Redesigning a nanobody against a cyanobacterial nucleotidyltransferase domain

The target is a nucleotidyltransferase domain-containing protein from Cyanophyceae: MNSSQLKPILQKLKQSLFGLYQDKLEAIILYGSQARGDAKEFSDIDILVILKRQINPYQEIDKTSNIIYEICQEYDVLISRHFISAENFETTNTPFIHNVKKEGIYL

The starting binder is a nanobody: EVQLVESGGGLVQPGGSLRLSCAASGFFFNLADMHWVRQAPGKGLEWIGRIVGTYLKAYAPSLKSLVTISRDNSKNTLYLQMNSLRAEDTATYYCVRVEQVTRGDIEEHWGQGTTVTVSS

A model of the two together, with the target as the first chain:
Amino acid sequence: MNSSQLKPILQKLKQSLFGLYQDKLEAIILYGSQARGDAKEFSDIDILVILKRQINPYQEIDKTSNIIYEICQEYDVLISRHFISAENFETTNTPFIHNVKKEGIYL
Amino acid sequence: EVQLVESGGGLVQPGGSLRLSCAASGFFFNLADMHWVRQAPGKGLEWIGRIVGTYLKAYAPSLKSLVTISRDNSKNTLYLQMNSLRAEDTATYYCVRVEQVTRGDIEEHWGQGTTVTVSS
């Protein structure tokens, strides 16, 4: 997916997540093939949602289901989302977090 | 239209402190990737640091102990606190919004700058 196709989707996603989370939202990071620029046909849009407080990731998946569904339907895309607290993002040293910090794009 | 207006510059003595402000409008400030950059007279641009959200900050290693970047989302304002100022900190200081969609699609929006002069 090129930048002109991706930009409106990411702007809608950012606006919708901010509408839901408001001050709890710390950042949204695009990672994976879309961030690297090597996405293939049907590649997911991979995002990491960083919230300011400790979270239950399964609850956050449930809270965002309608937002994600509507964007996916409107733009005919797939969005894969993960959630982490700002504290855990800064302190966790897994290969996944390391790669997100290296290749990720803050939205 | 994206607008960034820096303020708070001026003349300050060595060892002093100064807080610069950047008033932002025309974009979604709360999640914006905001940077401070400076340019000393006759020198190239020097990156000072950045903030995303409230807590995710990074600084140039040489300035890390001397500066603090913060934001107040209720006022759409970015701040740069500078301490223990030295003559080499004399520069024009710019607030920069970096917007990136993909690795190759980076847009920068610059303020007009505010000048800091550190002199006896």

Residues are numbered sequentially along each chain, not by an antibody scheme. All structures and binding outcomes described here are computed predictions, not measurements.

Each of the nanobody's binding loops meets its own part of the site. CDR1 lies against target K14 and F18, on a helix, and nearby L25. CDR2 hydrogen-bonds through the backbone to target strand residue E26, while its side chains reach target K52, F89, E90 and Y106. CDR3 covers target S3, K7 and I105. Every candidate is built on the best design so far, initially the starting sequence, and every substitution is in the binder.

The first candidate combines G53->Y in CDR2 with E107->G in CDR3. G53 only grazes target E26, as E107 does target K7. The pair is computed to be highly unfavorable, and no reliable binding pose emerges. A tyrosine may not fit where the loop runs close to the target strand, although a new glycine could also loosen CDR3.

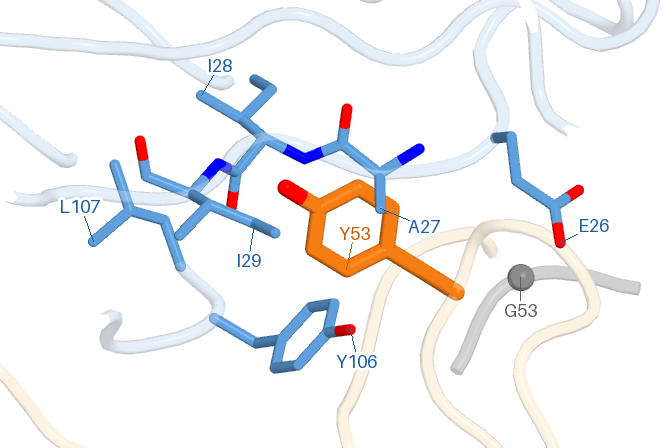
G53->Y overlaid on the earlier pose near target E26 and A27, with the old side chain gray, the new one orange and target residues blue. Here and below, any dashes link polar atoms that lie close in one sampled model; the text counts only contacts that most of the models share.

Next, G104->R alters a CDR3 position that has no lasting contact with the target. The prediction is essentially unchanged, and the glycine stays. The arginine finds no regular partner either, which probably explains why so large a change matters so little.

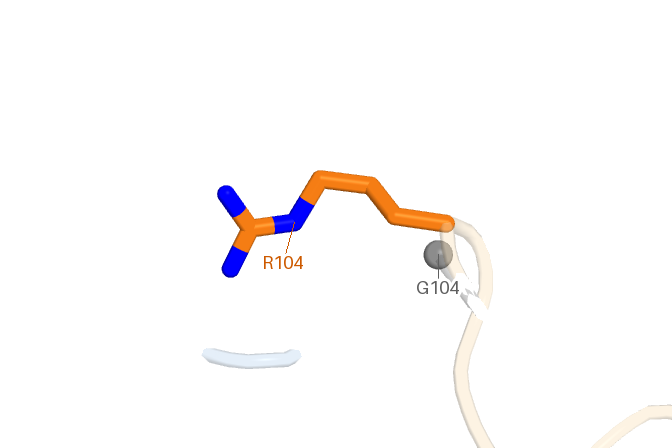
G104->R, with no target residue near enough to show.

R50->K and T102->Y are tried together. R50 rests on target Y106, while T102 sits against target S3 and hydrogen-bonds to it. This candidate comes out far behind in the prediction and cannot be placed on the target with confidence. Lysine lacks arginine's flat end for lying on a ring, and tyrosine may be too big for the threonine's place. Either could be responsible.

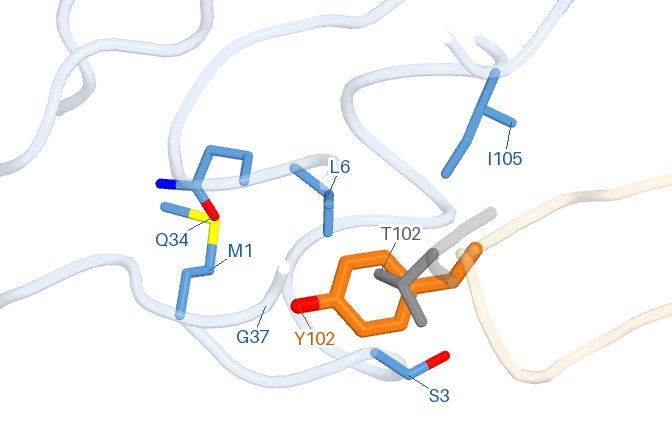
T102->Y beside target S3, L6 and I105.

Another candidate carries L56->R, R103->M and E107->Q. L56 has a backbone hydrogen bond to target E26 and nestles among target E26, F89, E90 and Y106. R103 merely brushes target A35, R36 and I105, and E107 brushes target K7. The combination badly underperforms in silico, leaving no dependable pose. Forcing a charge into the leucine's partly aromatic surroundings is a plausible cause, but the CDR3 changes may contribute.

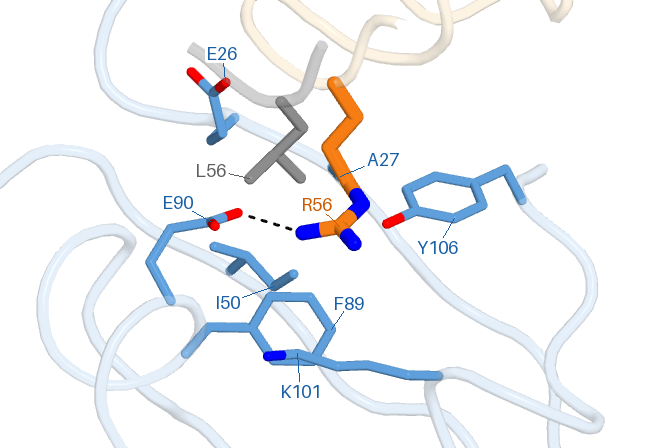
L56->R among target E26, F89, E90 and Y106.

R50->E, G53->I and Y55->K all fall in CDR2. R50 touches target Y106, G53 skims target E26, and Y55 lies against target E26 and K52, with a backbone hydrogen bond to the former. The result is computed to be very unfavorable, and the binding geometry is uncertain. Charge reversal at 50, crowding at 53 and a lysine facing target K52 are all possible liabilities.

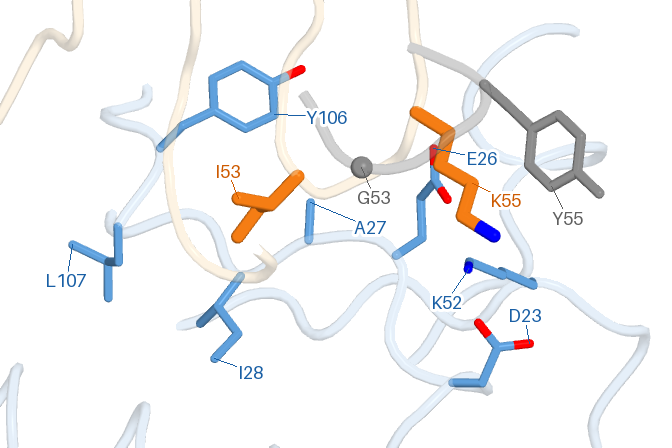
Y55->K and G53->I overlaid on the earlier pose, near target E26 and K52.

The next candidate joins L31->I and A32->S in CDR1 to V101->I in CDR3. L31 contacts target K14 and L25, A32 has no consistent partner, and V101 contacts target S3 and K7. It outperforms the starting design in silico and becomes the best design so far. I31 keeps the leucine's contacts and adds target E26 and I28, S32 stays out of contact, and I101 trades target S3 for L10. A closer hydrophobic fit may underlie the gain, though no single substitution can be credited.

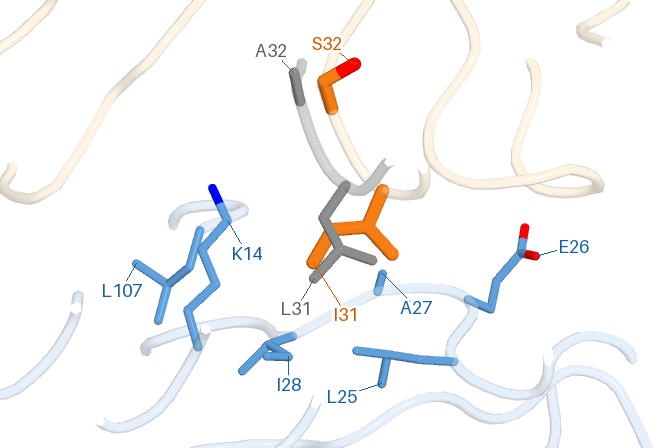
L31->I and A32->S near target K14, L25, E26 and I28.

Y55->I is tested alone. In the current design, the tyrosine leans on target E26, K52 and A86 and has its backbone bond to E26. Isoleucine comes out ahead in the prediction and is carried forward. It has the same partners, while binder I31 loses its contact with target E26, so the contacts do not explain the gain. Perhaps a side chain branched near the backbone favors the extended shape needed alongside a strand.

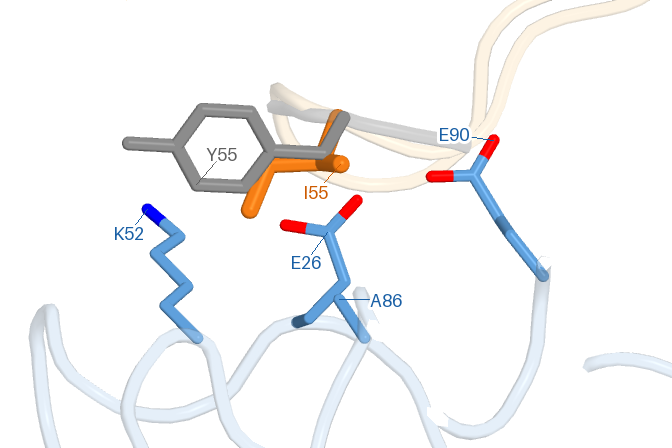
Y55->I beside target E26, K52 and A86.

One position along, L56->Y replaces a leucine that now fits against target E26, I50, F89 and E90, with a backbone bond to E26. The substitution is computed to be strongly unfavorable. Tyrosine gives up those contacts and only grazes target Y106. Binder T54 gains a hydrogen bond to target E26 and binder F28 reaches target Q15, but T54 loses its bond to target K52, I55 leaves that lysine, and R50 leaves target Y106. The ring seems too large for the leucine's niche, displacing the loop.

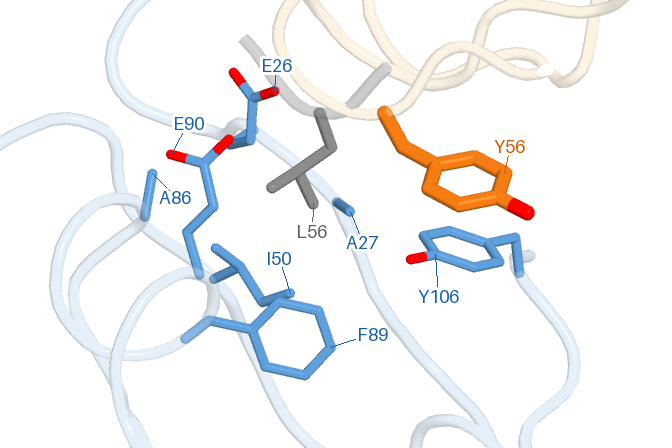
L56->Y with target I50, F89, E90 and Y106.

F28->Q, T54->N and I55->P come next. F28 covers target K14 and F18, T54 hydrogen-bonds to target K52, and I55 touches target E26, K52 and A86. Both CDR2 residues also form backbone bonds to target E26. In the prediction this candidate falls far behind, without a trustworthy pose. Proline has no backbone amide hydrogen and could disrupt pairing with the strand, though the other changes may also cost packing or hydrogen bonding.

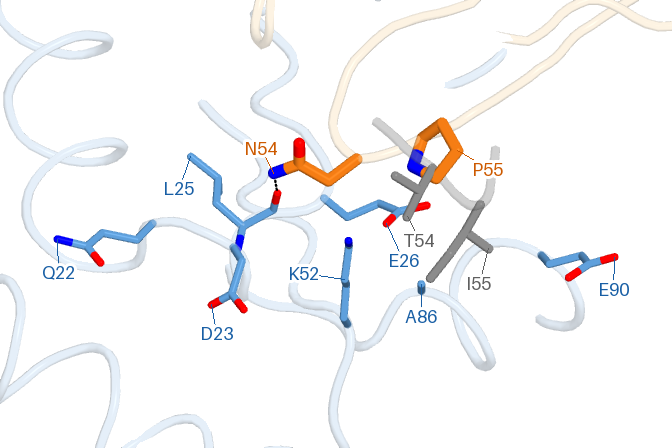
T54->N and I55->P near target E26, K52 and A86.

F28->L is then paired with the reversion I101->V. The phenylalanine lies on target K14 and F18, and the isoleucine on target K7. The candidate is roughly level in silico and is not adopted. L28 keeps both partners, and V101 touches target S3, L6 and K7. Both positions appear to accept a smaller hydrophobic residue, unless opposing effects cancel.

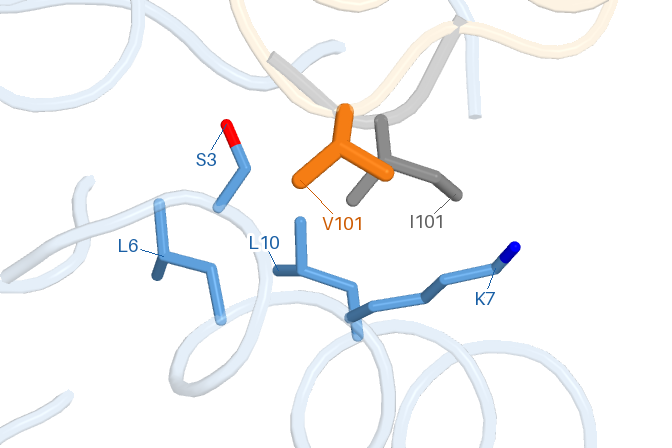
I101->V beside target S3, L6, K7 and L10.

A related candidate combines F28->L, T54->E and T102->I. F28 contacts target K14 and F18, T54 hydrogen-bonds to target E26 and K52, and T102 to target S3. This set underperforms the best design so far in silico. L28 retains only target F18. E54 keeps the backbone bond and forms a salt bridge with target K52, while I102 touches target S3 and L6 without a hydrogen bond. An exposed salt bridge may be too little compensation for losing the threonines.

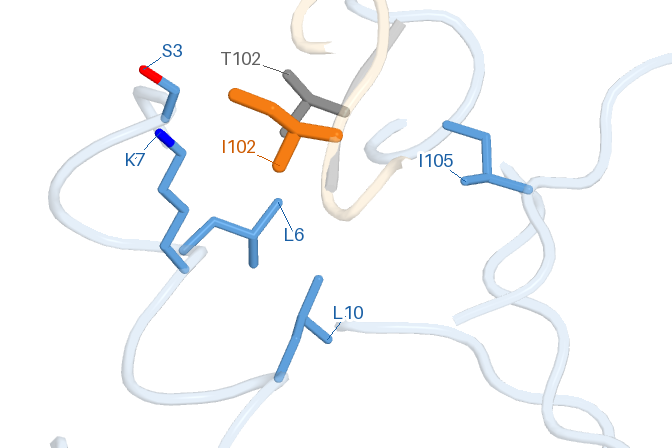
T102->I near target S3 and L6.

N30->M, V52->H and Q100->F change one residue in each loop, where the originals touch target F18, Y106 and I105, respectively. Together they are computed to be markedly unfavorable. Yet those contacts all persist, with M30 also reaching target D23 and H52 reaching target A27. The contacts do not account for the result, although burying a polar histidine in the valine's place could be costly.

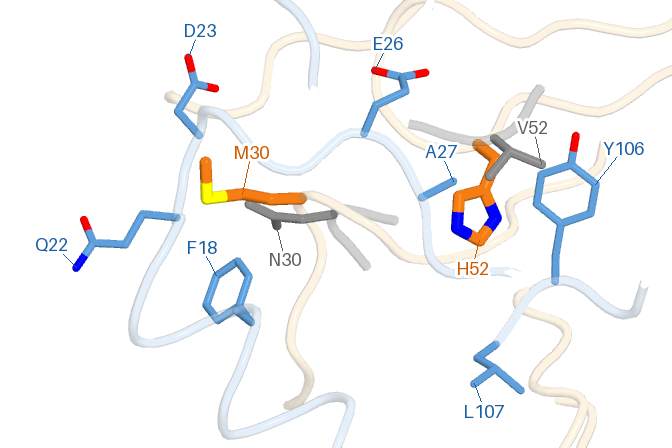
V52->H and N30->M with target F18, D23, A27 and Y106.

The following candidate makes N30->I, D33->L and T54->R. N30 rests on target F18, D33 has no stable contact, and T54 bonds to target E26 and K52. It comes out behind in the prediction. I30 still meets target F18, L33 finds no partner, and binder R50 loses target Y106. R54 keeps the backbone bond and forms a salt bridge with target D23, but it also puts positive charge near target K52. That repulsion may be part of the penalty.

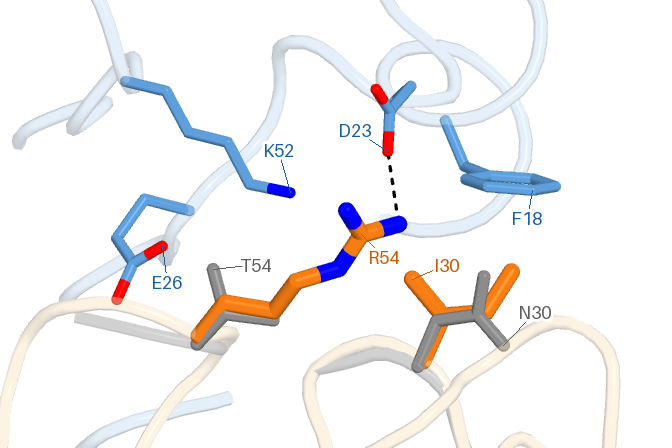
T54->R and N30->I with target F18, D23, E26 and K52.

I55->F, I101->L and T102->S each preserve the general chemistry of the side chain. I55 lies on target E26, K52 and A86, I101 touches target K7, and T102 bonds to target S3. The candidate underperforms by a wide margin in silico, and its placement is unreliable. Each change removes a branch next to the backbone, so altered loop shape is one possible explanation.

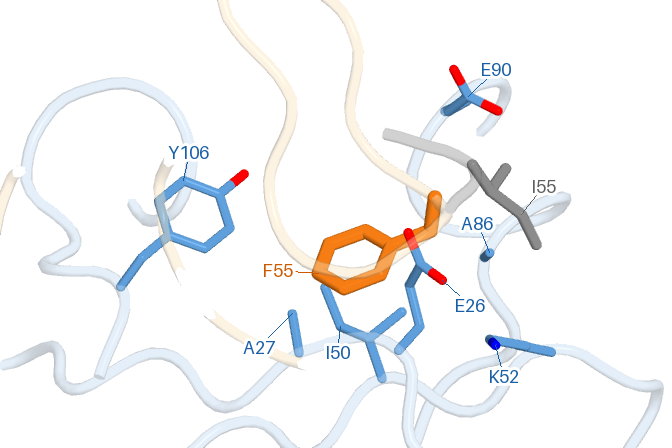
I55->F overlaid on the earlier pose, near target E26, K52 and A86.

F28->L is now made by itself, at the position covering target K14 and F18. It is computed to be about neutral, so the best design so far stands. Leucine holds both contacts, while binder G53 gains a backbone bond to target E26 and binder T54 settles against target K52. An aromatic ring seems unnecessary here. Since adding I101->V also leaves the prediction level, the earlier gain from positions 31, 32 and 101 more likely comes from CDR1.

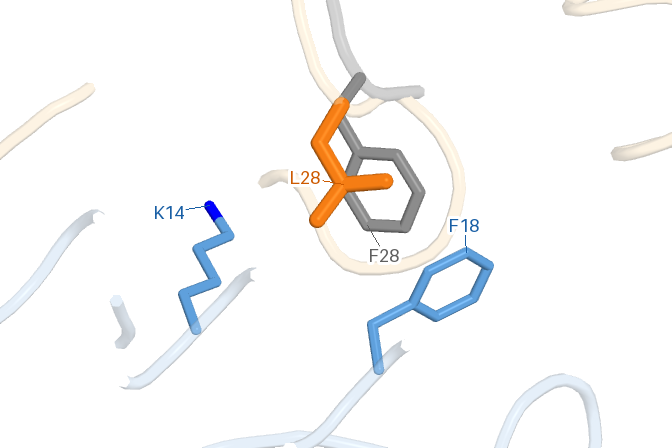
F28->L beside target K14 and F18.

T54->K replaces the threonine that hydrogen-bonds to target K52 and, through the backbone, to target E26. The prediction puts this candidate behind. K54 keeps the backbone bond and lies against target K52, but no longer hydrogen-bonds to it. Candidates with glutamate or arginine here also trail, albeit with other substitutions, which suggests that a short hydroxyl-bearing residue fits better than a long one of either charge.

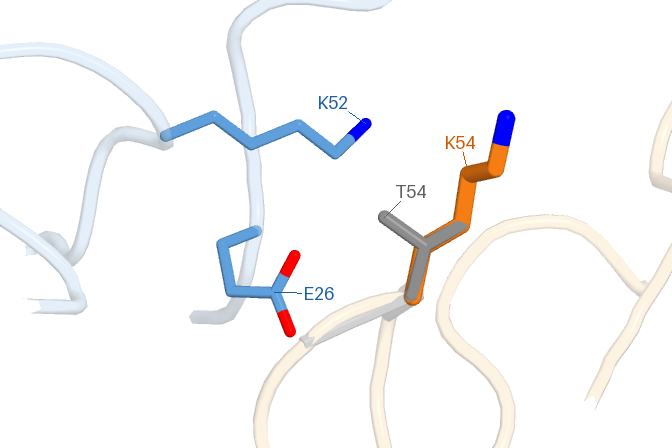
T54->K beside target E26 and K52.

F28->L is also combined with D33->N. F28 lies on target K14 and F18, and D33 makes no sustained contact. The pair is computed to be favorable, and both substitutions are kept. L28 touches target F18, N33 lightly meets target Y106, and binder R50 leaves that tyrosine. The extra contacts of binder G53 and T54 seen with F28->L alone return. Because that substitution is neutral by itself, D33->N probably makes the difference, perhaps by removing a charge at the edge of the interface, since its own contact is so slight.

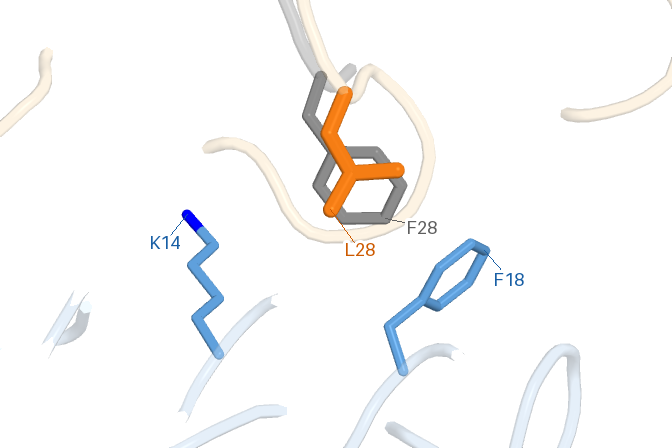
F28->L with target K14 and F18.

This candidate is the best design overall and comes out far ahead of the start in the prediction. It carries F28->L, L31->I, A32->S, D33->N, Y55->I and V101->I.

Its sequence is: EVQLVESGGGLVQPGGSLRLSCAASGFLFNISNMHWVRQAPGKGLEWIGRIVGTILKAYAPSLKSLVTISRDNSKNTLYLQMNSLRAEDTATYYCVRVEQITRGDIEEHWGQGTTVTVSS

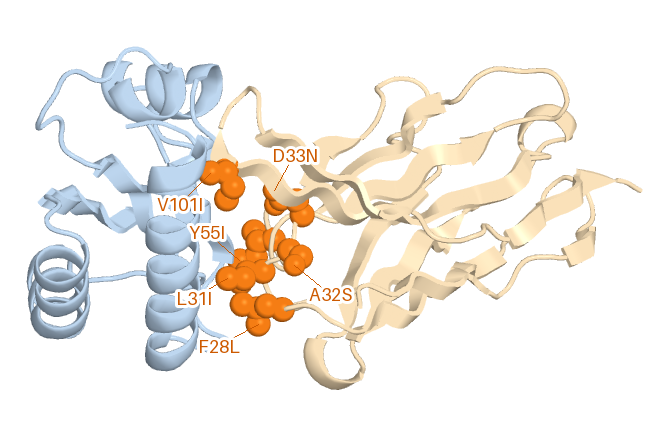
The final complex, with the target pale blue, the binder pale orange and the side chains that differ from the start as orange spheres.

Against this target, the predictions favor a CDR2 whose positions 53 to 56 form backbone hydrogen bonds with target E26 and carry compact side chains. Single substitutions give the clearest evidence. Threonine at 54, which bonds to target K52, is preferred to lysine. Isoleucine at 55 is preferred to tyrosine, as is leucine at 56, where it fits against target I50, F89 and E90. Binder V52 and G53 also look worth keeping, though they are changed only in combinations.

In CDR1, the predictions favor hydrophobic cover for target K14, F18 and L25, with leucine or phenylalanine at 28 and isoleucine at 31, accompanied by serine at 32 and a neutral asparagine at 33. In CDR3, valine or isoleucine at 101 serves against target K7, while binder T102 and D105 meet target S3 and binder Q100 meets target I105.

The changes to avoid are a bulky ring at 56 and a long charged residue at 54, and, less certainly, bulk at 53, proline at 55 or replacement of T102. Extra contacts and new salt bridges do not by themselves improve predicted binding. The computed gains here come from modest changes in shape and charge that preserve the backbone bonds to the target strand.